A binder for this site on the molybdopterin synthase sulfur carrier subunit from Alphaproteobacteria faces a mixed chemical problem. Nonpolar side chains lie between an exposed strand edge and a highly charged helix, so covering them also means accommodating polar groups that would otherwise bond to water.

Target sequence: MTNVGHNSGDAAASQRHVVTVSLPTALVRLFPGSPNQVQIEARDVAEVVDGLEERWPGMRDRLTDSRPSIRKHLNIFVGADKAQLDTPVSAGTKVTILTAMSGG

Starting nanobody: QVQLQESGGGLVQAGGSLRLSCAASGQSFSDYIMGWFRQAPGKEREFVALIAGRFSIMYYADSVQGRFTISRDNAETTVYLQMNSLKPEDTAVYYCAALIRRFTDDAEKYDYWGQGTQVTVSS

Predicted complex (target, then binder):
């Protein structure tokens, strides 16, 4: 049986990729010891959030709501593209977390 | 407890590459932050790179960003530092270190240290 349509094979791929994650200064200030930029091995944006939460407990609550989805006051980009939690990532891609109010 | 052994140092010309290895023995080091530090003659030990957690969070000192890459093997028993585009300023003894606490680039917080491996970059 071929799985068509909703088979997000790329998003459900077994491999994680190294991505560079850029955190806004406001988030870094809330979590002492976190830097503005780190690399994380992840399959999608949700796993980026999981990696951040593992190291800095409480970051998930600052980035996502209970649905879950990315909070309205934030934008997360994969490269140049605005992303959602299920957006896959590729090797060498930059994941940028910005506050929407600051124009960033 | 963790025992650390570095290898792979040596003499290389500027612009060249070296790969350092740090073999860790002991319990699973997936709960450890593994770091590389270096110390040049007459200088304080400085942070180079770290890798941590199940999602391989990696962080680099500004002076090596883009030139050095930290990684680990699938069994998470060996940590590597791939050093590309080496400069004479990279000449130092390189140390592997381990910590089971919070993410930090502060050498004083690391609990376990290897013996060091010399890297010499000639111009």
């Amino acid at each position: 049986m071929t799985n068509v349509g909703h088979n997000s094979g790329d998003a459900a791929a077994s491999q994680r990729h190294v991505v560079t994650v850029s955190l806004p200064t406001a988030l870094v200030r809330l979590f002492p010891g976190s830097p503005n930029q780190v690399q994380i091995e992840a399959r999608d944006v949700a796993e980026v959030v999981d990696g951040l939460e593992e190291r800095w407990p409480g970051m998930r609550d600052r980035l996502t709501d209970s649905r879950p989805s990315i909070r309205k006051h934030l934008n997360i980009f994969v490269g140049a593209d605005k992303a959602q939690l299920d957006t896959p990532v590729s090797a060498g891609t930059k994941v940028t977390i910005l506050t929407a109010m600051s124009g960033g | 407890q963790v025992q650390l052994q570095e290898s792979g140092g040596g003499l290389v010309q500027a612009g060249g590459s070296l790969r350092l290895s740090c073999a860790a023995s002991g319990q699973s080091f997936s709960d450890y932050i593994m770091g590389w530090f270096r110390q040049a003659p007459g200088k304080e030990r400085e942070f180079v790179a770290l890798i941590a957690g199940r999602f391989s969070i990696m962080y680099y000192a500004d002076s090596v960003q883009g030139r050095f890459t930290i990684s680990r093997d699938n069994a998470e028993t060996t940590v590597y530092l791939q050093m590309n585009s080496l400069k004479p300023e990279d000449t130092a003894v390189y140390y592997c270190a381990a910590l089971i606490r919070r993410f930090t680039d502060d050498a004083e917080k690391y609990d376990y240290w290897g013996q060091g491996t010399q890297v010499t970059v000639s111009s």

All structures and outcomes here are predicted by a model, and none has been checked at the bench. Residues are numbered sequentially along each chain, without an antibody numbering scheme.

At the start, the binder's CDR2 loop runs along the target strand bearing Gln39 and Glu41 and reaches the helix bearing Glu54 and Arg55. In CDR3, binder Phe103 rests against target Pro35 and Trp56. Every change is made in the binder, and each variant is compared with the template, the best design up to that point.

## Leucine at 53

What does Gly53→Leu do in CDR2?

The modelled interaction gets much weaker. Gly53 only grazes target Glu54 and Arg55, and with leucine the binder has no reliable placement. A branched side chain may not fit so close to the helix.

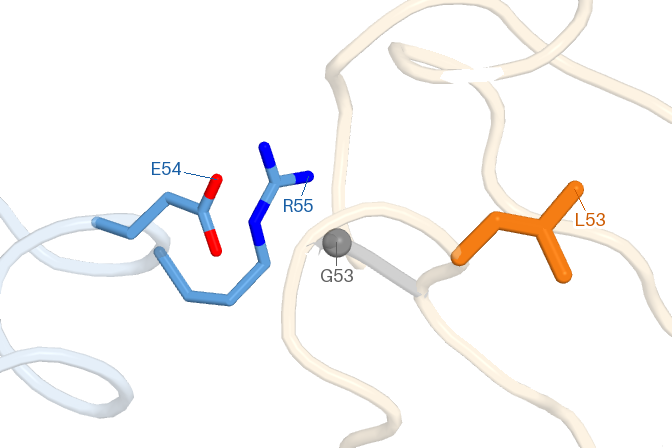
Gly53→Leu on the template's pose, with the old residue gray, the new one orange and target Glu54 and Arg55 blue. Each close-up shows one of several predicted models, with close polar atoms joined by dashes; only those that persist from model to model count as bonds in the text.

## Glutamine at 56

How does Ser56→Gln fare in the same loop?

It is predicted to impair binding severely. Serine lies against target Glu41 and hydrogen-bonds to it. Glutamine can also donate hydrogen bonds, yet the variant's position becomes uncertain, perhaps because the longer side chain overshoots a nearby partner.

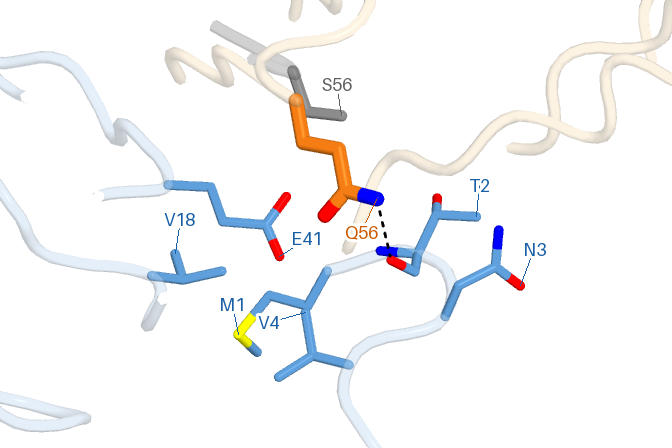
Ser56→Gln with target Val18, Glu41 and the target's first four residues.

## Tyrosine at 54

What follows from Arg54→Tyr in CDR2?

The variant is far less likely to bind, by the model. Arg54 makes a salt bridge and a backbone hydrogen bond with target Glu54. Neutral tyrosine cannot pair charges with that carboxylate, which may be why no convincing complex emerges.

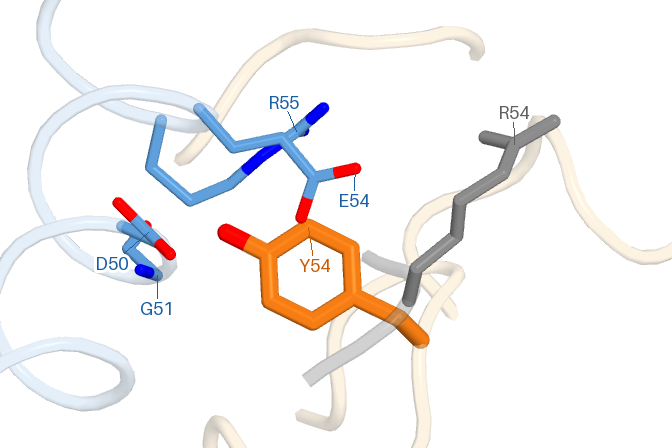
Arg54→Tyr on the template's pose, beside target Asp50, Gly51, Glu54 and Arg55.

## Arginine at 53

What happens with Gly53→Arg?

Predicted binding is again greatly impaired. Arginine could in principle pair with target Glu54, which the glycine just brushes, but the model cannot place this variant with confidence. Since charged and nonpolar replacements fare alike, space or backbone shape is the likelier constraint.

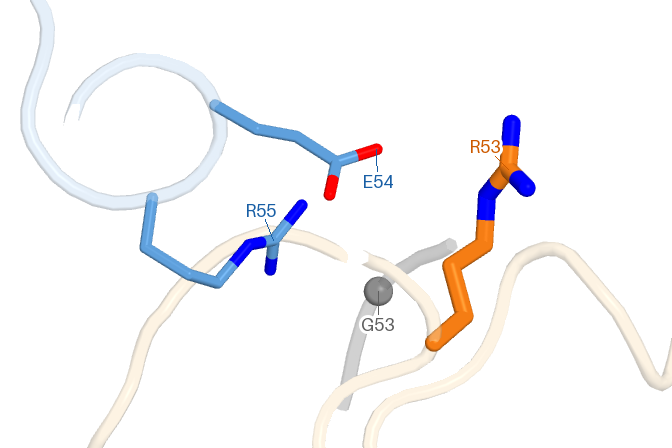
Gly53→Arg on the template's pose, near target Glu54 and Arg55.

## Alanine at 53

How does Gly53→Ala compare with the template?

The modelled interaction is much weaker. One added methyl group beside target Glu54 and Arg55 is enough to leave the binding geometry unresolved. All three replacements suggest that the loop needs glycine, either for its minimal size or for the unusual backbone angles it allows.

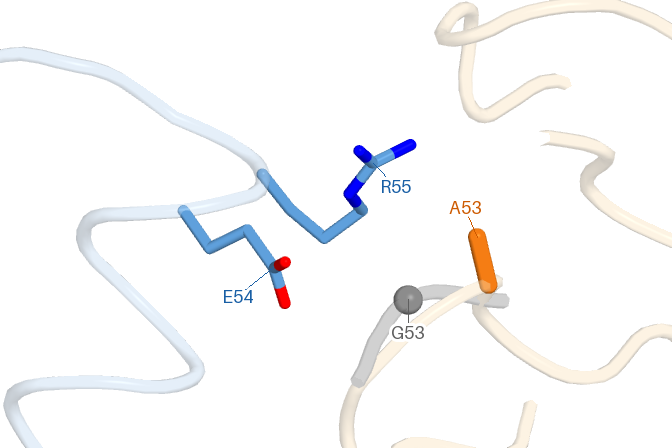
Gly53→Ala on the template's pose, with target Glu54 and Arg55.

## Tryptophan at 101

In CDR3, what is the effect of Arg101→Trp?

The model finds this variant less likely to bind. Arg101 has only a glancing contact with target Arg55, yet with tryptophan there is no dependable docking arrangement. That faint contact explains little, although the bulky double ring may be hard to accommodate.

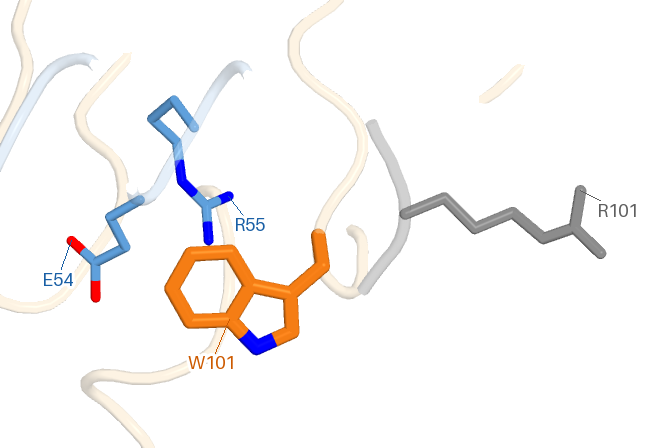
Arg101→Trp on the template's pose, near target Glu54 and Arg55.

## Methionine at 56

Which way does Ser56→Met move the prediction?

It moves toward much weaker binding. Methionine's side chain cannot replace serine's hydrogen bond to target Glu41, and the binder finds no clear position. As with glutamine, excess length is a plausible cause.

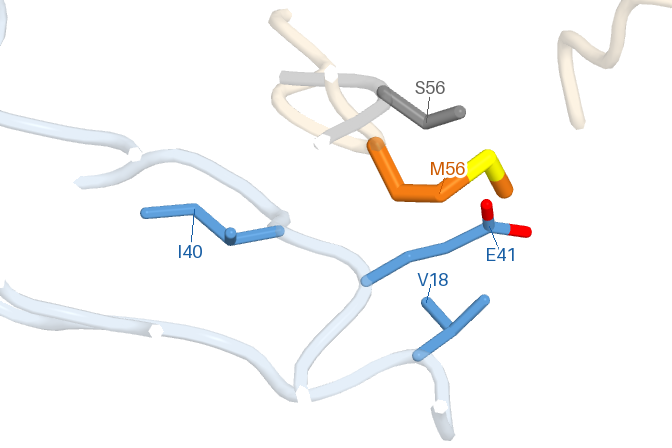
Ser56→Met on the template's pose, with target Val18, Ile40 and Glu41.

## Tryptophan at 59

What does Tyr59→Trp do at the end of CDR2?

It is predicted to impair binding greatly. Tyrosine sits against target Pro35, a common pairing of aromatic and proline rings, whereas the tryptophan variant cannot be placed reliably. The larger ring may be the wrong shape for this spot.

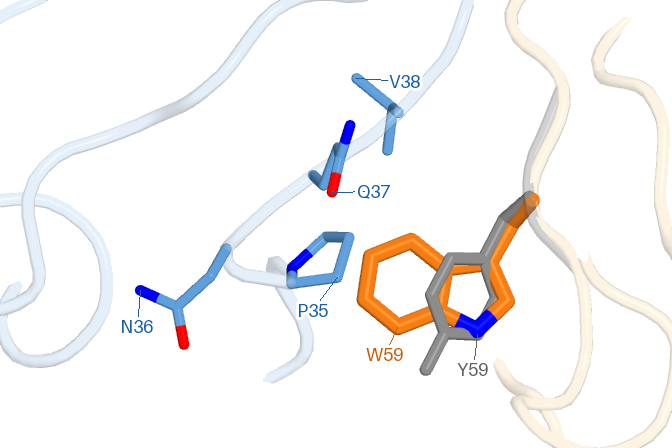
Tyr59→Trp on the template's pose, beside target Pro35, Asn36, Gln37 and Val38.

## Leucine at 57

What comes of Ile57→Leu in CDR2?

The modelled interaction gets much stronger, and this variant becomes the template. Both isomers nestle against target Val38, Ile40, Arg55 and Trp56, so the gain involves no new partner for this residue. Leucine branches one carbon farther from the backbone, which may let it fit the largely nonpolar patch between strand and helix more comfortably.

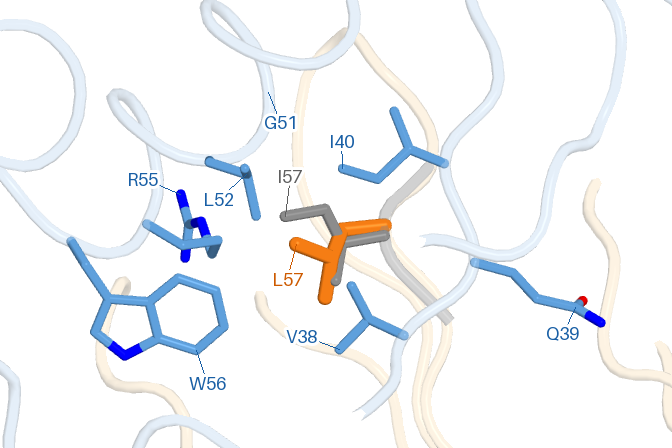
Ile57→Leu among target residues including Val38, Ile40, Arg55 and Trp56.

## Arginine at 100

How does the design respond to Ile100→Arg in CDR3?

The change is predicted to improve binding and is carried forward. Neither residue touches the target consistently, and binder Arg54 actually loses its close packing against target Glu54, so the contacts do not explain the gain. A charged side chain may simply suit this part of the loop better.

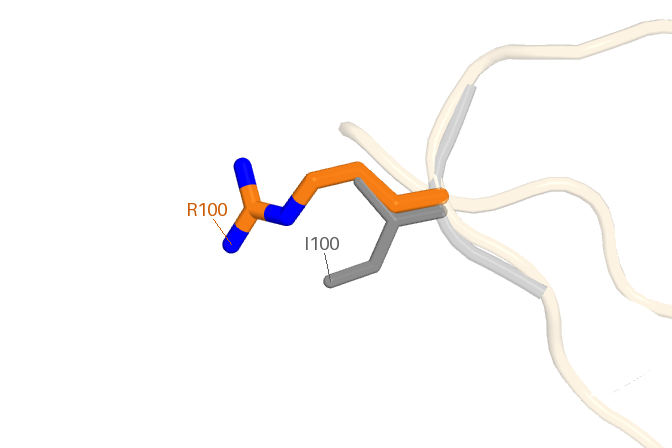
Ile100→Arg, with no target residue near enough to show.

## Glycine at 99

What does Leu99→Gly do next door?

Predicted binding is essentially unchanged, so the template keeps Leu99. Neither residue has a lasting target contact. Elsewhere, binder Arg54 regains its packing against target Glu54 while binder Arg101 loses a backbone hydrogen bond that it makes with target Arg55 in the template. These shifts may offset each other.

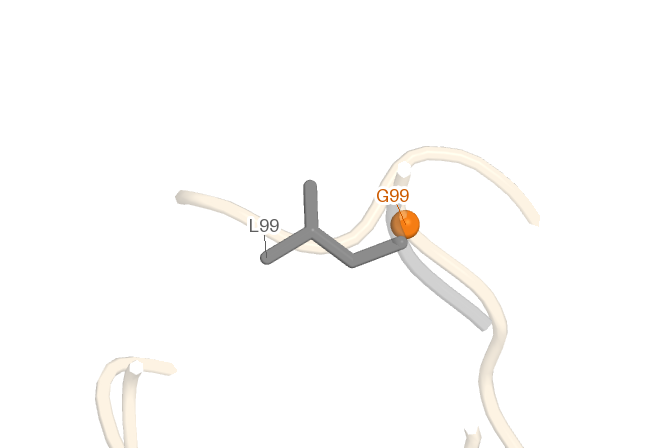
Leu99→Gly, with no target residue within drawing range.

## Asparagine at 56, tyrosine at 101

What is the joint effect of Ser56→Asn/Arg101→Tyr?

The variant is more likely to bind, by the model, and both changes enter the template. Asparagine, polar and shorter than glutamine, preserves serine's hydrogen bond and packing with target Glu41. Tyr101 only skims target Arg55, without the backbone hydrogen bond that Arg101 makes. No added contact accounts for the gain, and neither change can be credited alone.

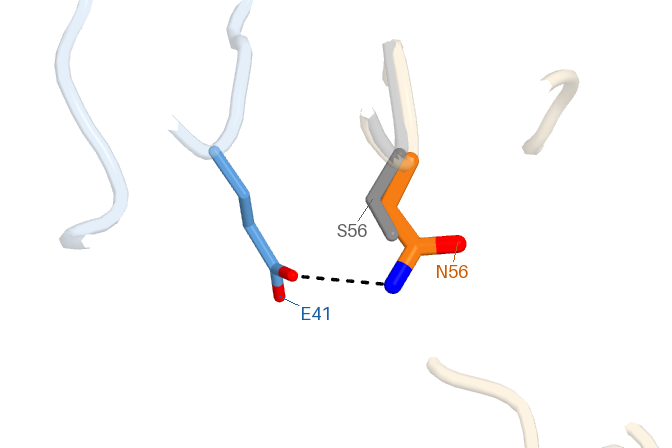
Ser56→Asn beside target Glu41.

## Glutamate at 33

In CDR1, how does Ile33→Glu fare?

The modelled interaction gets weaker, and Ile33 stays. Glutamate turns a marginal contact with target Arg55 into a salt bridge, but binder Phe103 leaves target Pro35 and leans on that same arginine. The new charge pair may not repay this rearrangement and the cost of stripping water from a carboxylate.

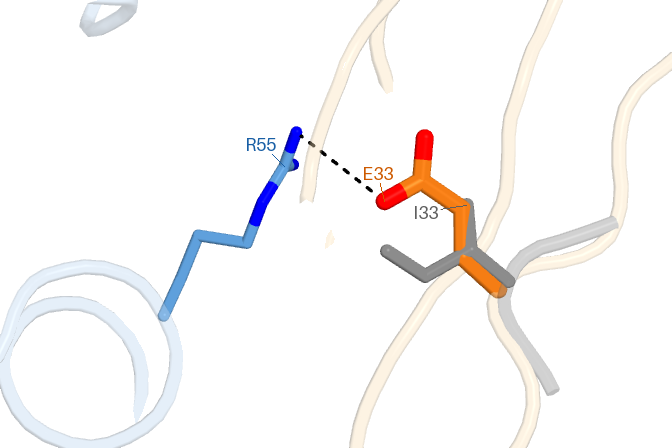
Ile33→Glu with target Arg55.

## Glycine at 99, revisited

What does Leu99→Gly do in a template that carries Asn56 and Tyr101?

Here it is predicted to improve binding, and it is kept. Position 99 still has no steady contact, but binder Arg102 gains a backbone hydrogen bond with target Arg55 and settles against target Arg55 and Pro57. Glycine's flexibility may let CDR3 move closer. The earlier neutral result shows that a change's effect can depend on the rest of the sequence.

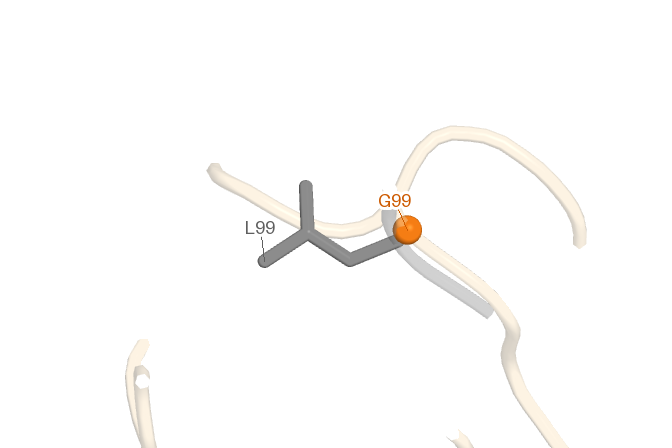
Leu99→Gly, with no target residue close enough to appear.

## Threonine at 58

What results from Met58→Thr in CDR2?

Binding becomes far less likely, by the model. Met58 lies against target Val18 and Gln39 and pairs backbone to backbone with the latter, while the threonine variant has no trustworthy pose. Threonine generally suits strands, but it is probably too short and polar to replace methionine's packing.

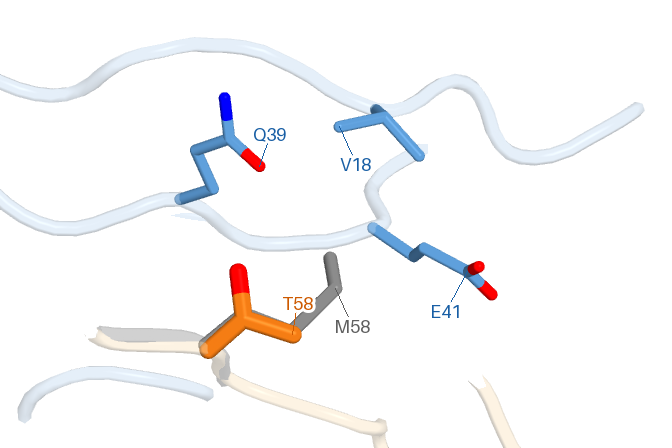
Met58→Thr on the template's pose, with target Val18, Gln39 and Glu41.

## Tyrosine at 103

How does Phe103→Tyr in CDR3 affect the design?

It makes the modelled interaction much weaker. Tyrosine forms a backbone hydrogen bond with target Arg55 but gives up phenylalanine's contacts with target Pro35 and Trp56. Binder Ala52 and Arg102 also stop packing against target Arg55. The added hydroxyl may be unwelcome on the nonpolar patch, displacing the ring.

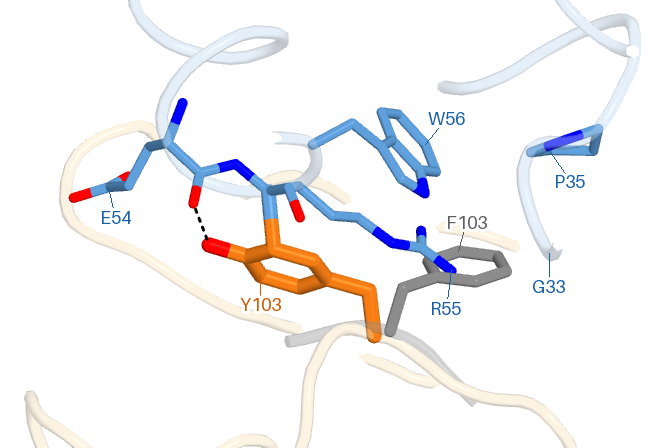
Phe103→Tyr among target Gly33, Pro35, Glu54, Arg55 and Trp56.

## Leucine at 101

What happens with Tyr101→Leu?

The change is predicted to impair binding, so tyrosine remains. Both residues scarcely reach target Arg55, leaving the contacts uninformative. With tryptophan also unfavorable in an earlier template, side-chain shape and its effect on the loop may matter more here than hydrophobicity.

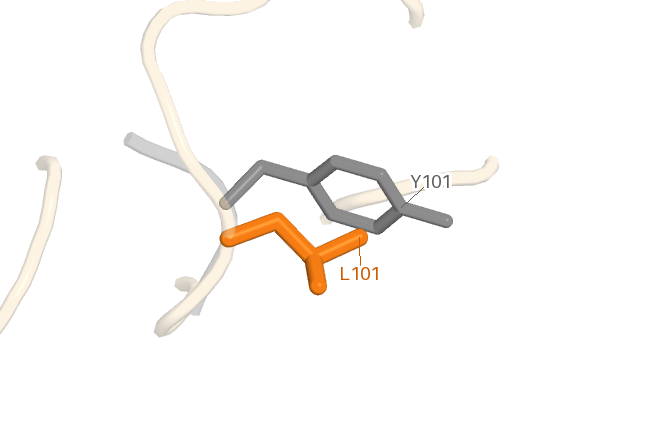
Tyr101→Leu, with no target residue near enough to draw.

## Glycine at 56, tyrosine at 103

How does the pair Asn56→Gly/Phe103→Tyr fare?

The model rates it far less likely to bind and gives it no definite placement. Glycine removes the side chain that meets target Glu41, while tyrosine alters the ring covering target Pro35 and Trp56. Phe103→Tyr is very damaging by itself, so glycine's share cannot be judged.

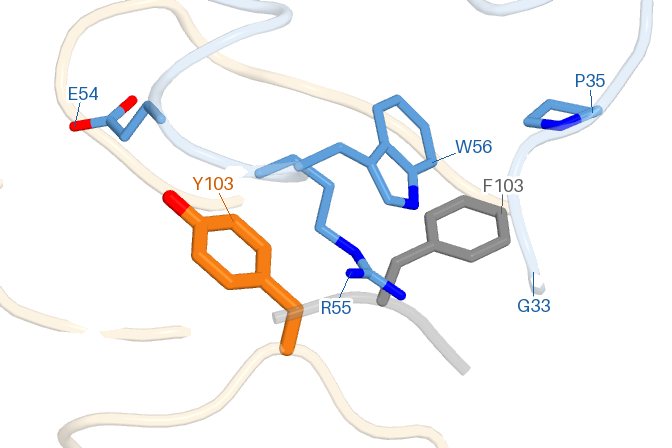
The Phe103→Tyr change of the pair, with target residues including Pro35, Arg55 and Trp56.

## Glutamate at 102

What does the charge reversal Arg102→Glu do in CDR3?

The modelled interaction weakens, and the change is not kept. Arginine's backbone hydrogen bond with target Arg55 disappears, along with its packing against target Arg55 and Pro57. Glutamate finds no steady partner despite the positive charge nearby, and a new contact between binder Phe103 and target Arg55 apparently does not compensate.

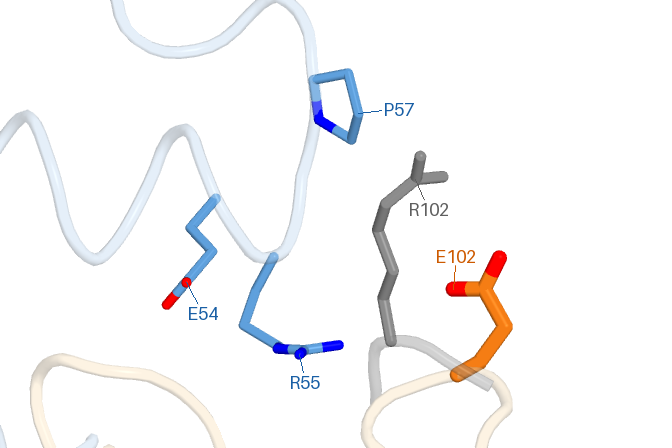
Arg102→Glu with target Glu54, Arg55 and Pro57.

## What the predictions favor

The best design carries Ser56→Asn/Ile57→Leu/Leu99→Gly/Ile100→Arg/Arg101→Tyr. By the model, it is far more likely to bind than the starting nanobody, and its interface is predicted with confidence.

Final sequence: QVQLQESGGGLVQAGGSLRLSCAASGQSFSDYIMGWFRQAPGKEREFVALIAGRFNLMYYADSVQGRFTISRDNAETTVYLQMNSLKPEDTAVYYCAAGRYRFTDDAEKYDYWGQGTQVTVSS

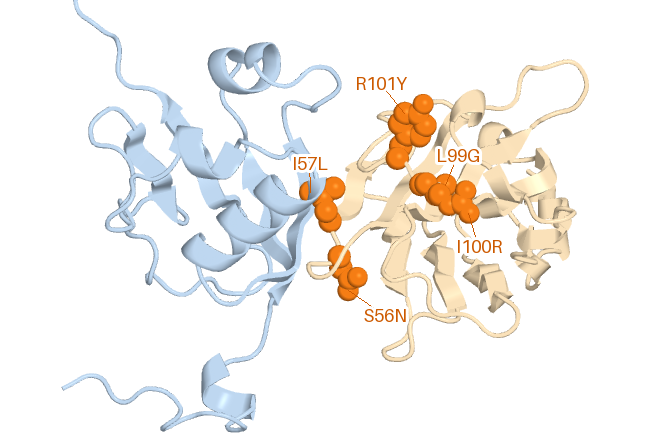
The whole final complex, with the target pale blue, the binder pale orange and the changed side chains as orange spheres.

The predictions favor a binder whose CDR2 carries most of the interface. Binder Phe55 and Met58 make backbone hydrogen bonds to the target strand at Glu41 and Gln39, while their aromatic and long nonpolar side chains cover the adjoining surface. Leucine at 57 suits the patch around target Val38, Ile40 and Trp56. Around these, the binder does best with glycine at 53, a positive arginine at 54 for target Glu54, a short hydrogen-bond donor at 56 for target Glu41, and tyrosine at 59 against target Pro35.

In CDR3, the model prefers phenylalanine's nonpolar ring at 103, on target Pro35 and Trp56, and arginine at 102, against target Arg55 and Pro57. Binder Gly99, Arg100 and Tyr101 appear to help indirectly.

The predictions argue against adding a side chain at binder position 53, losing the charge at 54, long residues at 56, threonine at 58, tryptophan at 59 or 101, leucine at 101 and a ring hydroxyl at 103. They also disfavor glutamate at 33 or 102: around target Arg55, preserving the packing appears to matter more than supplying an opposite charge.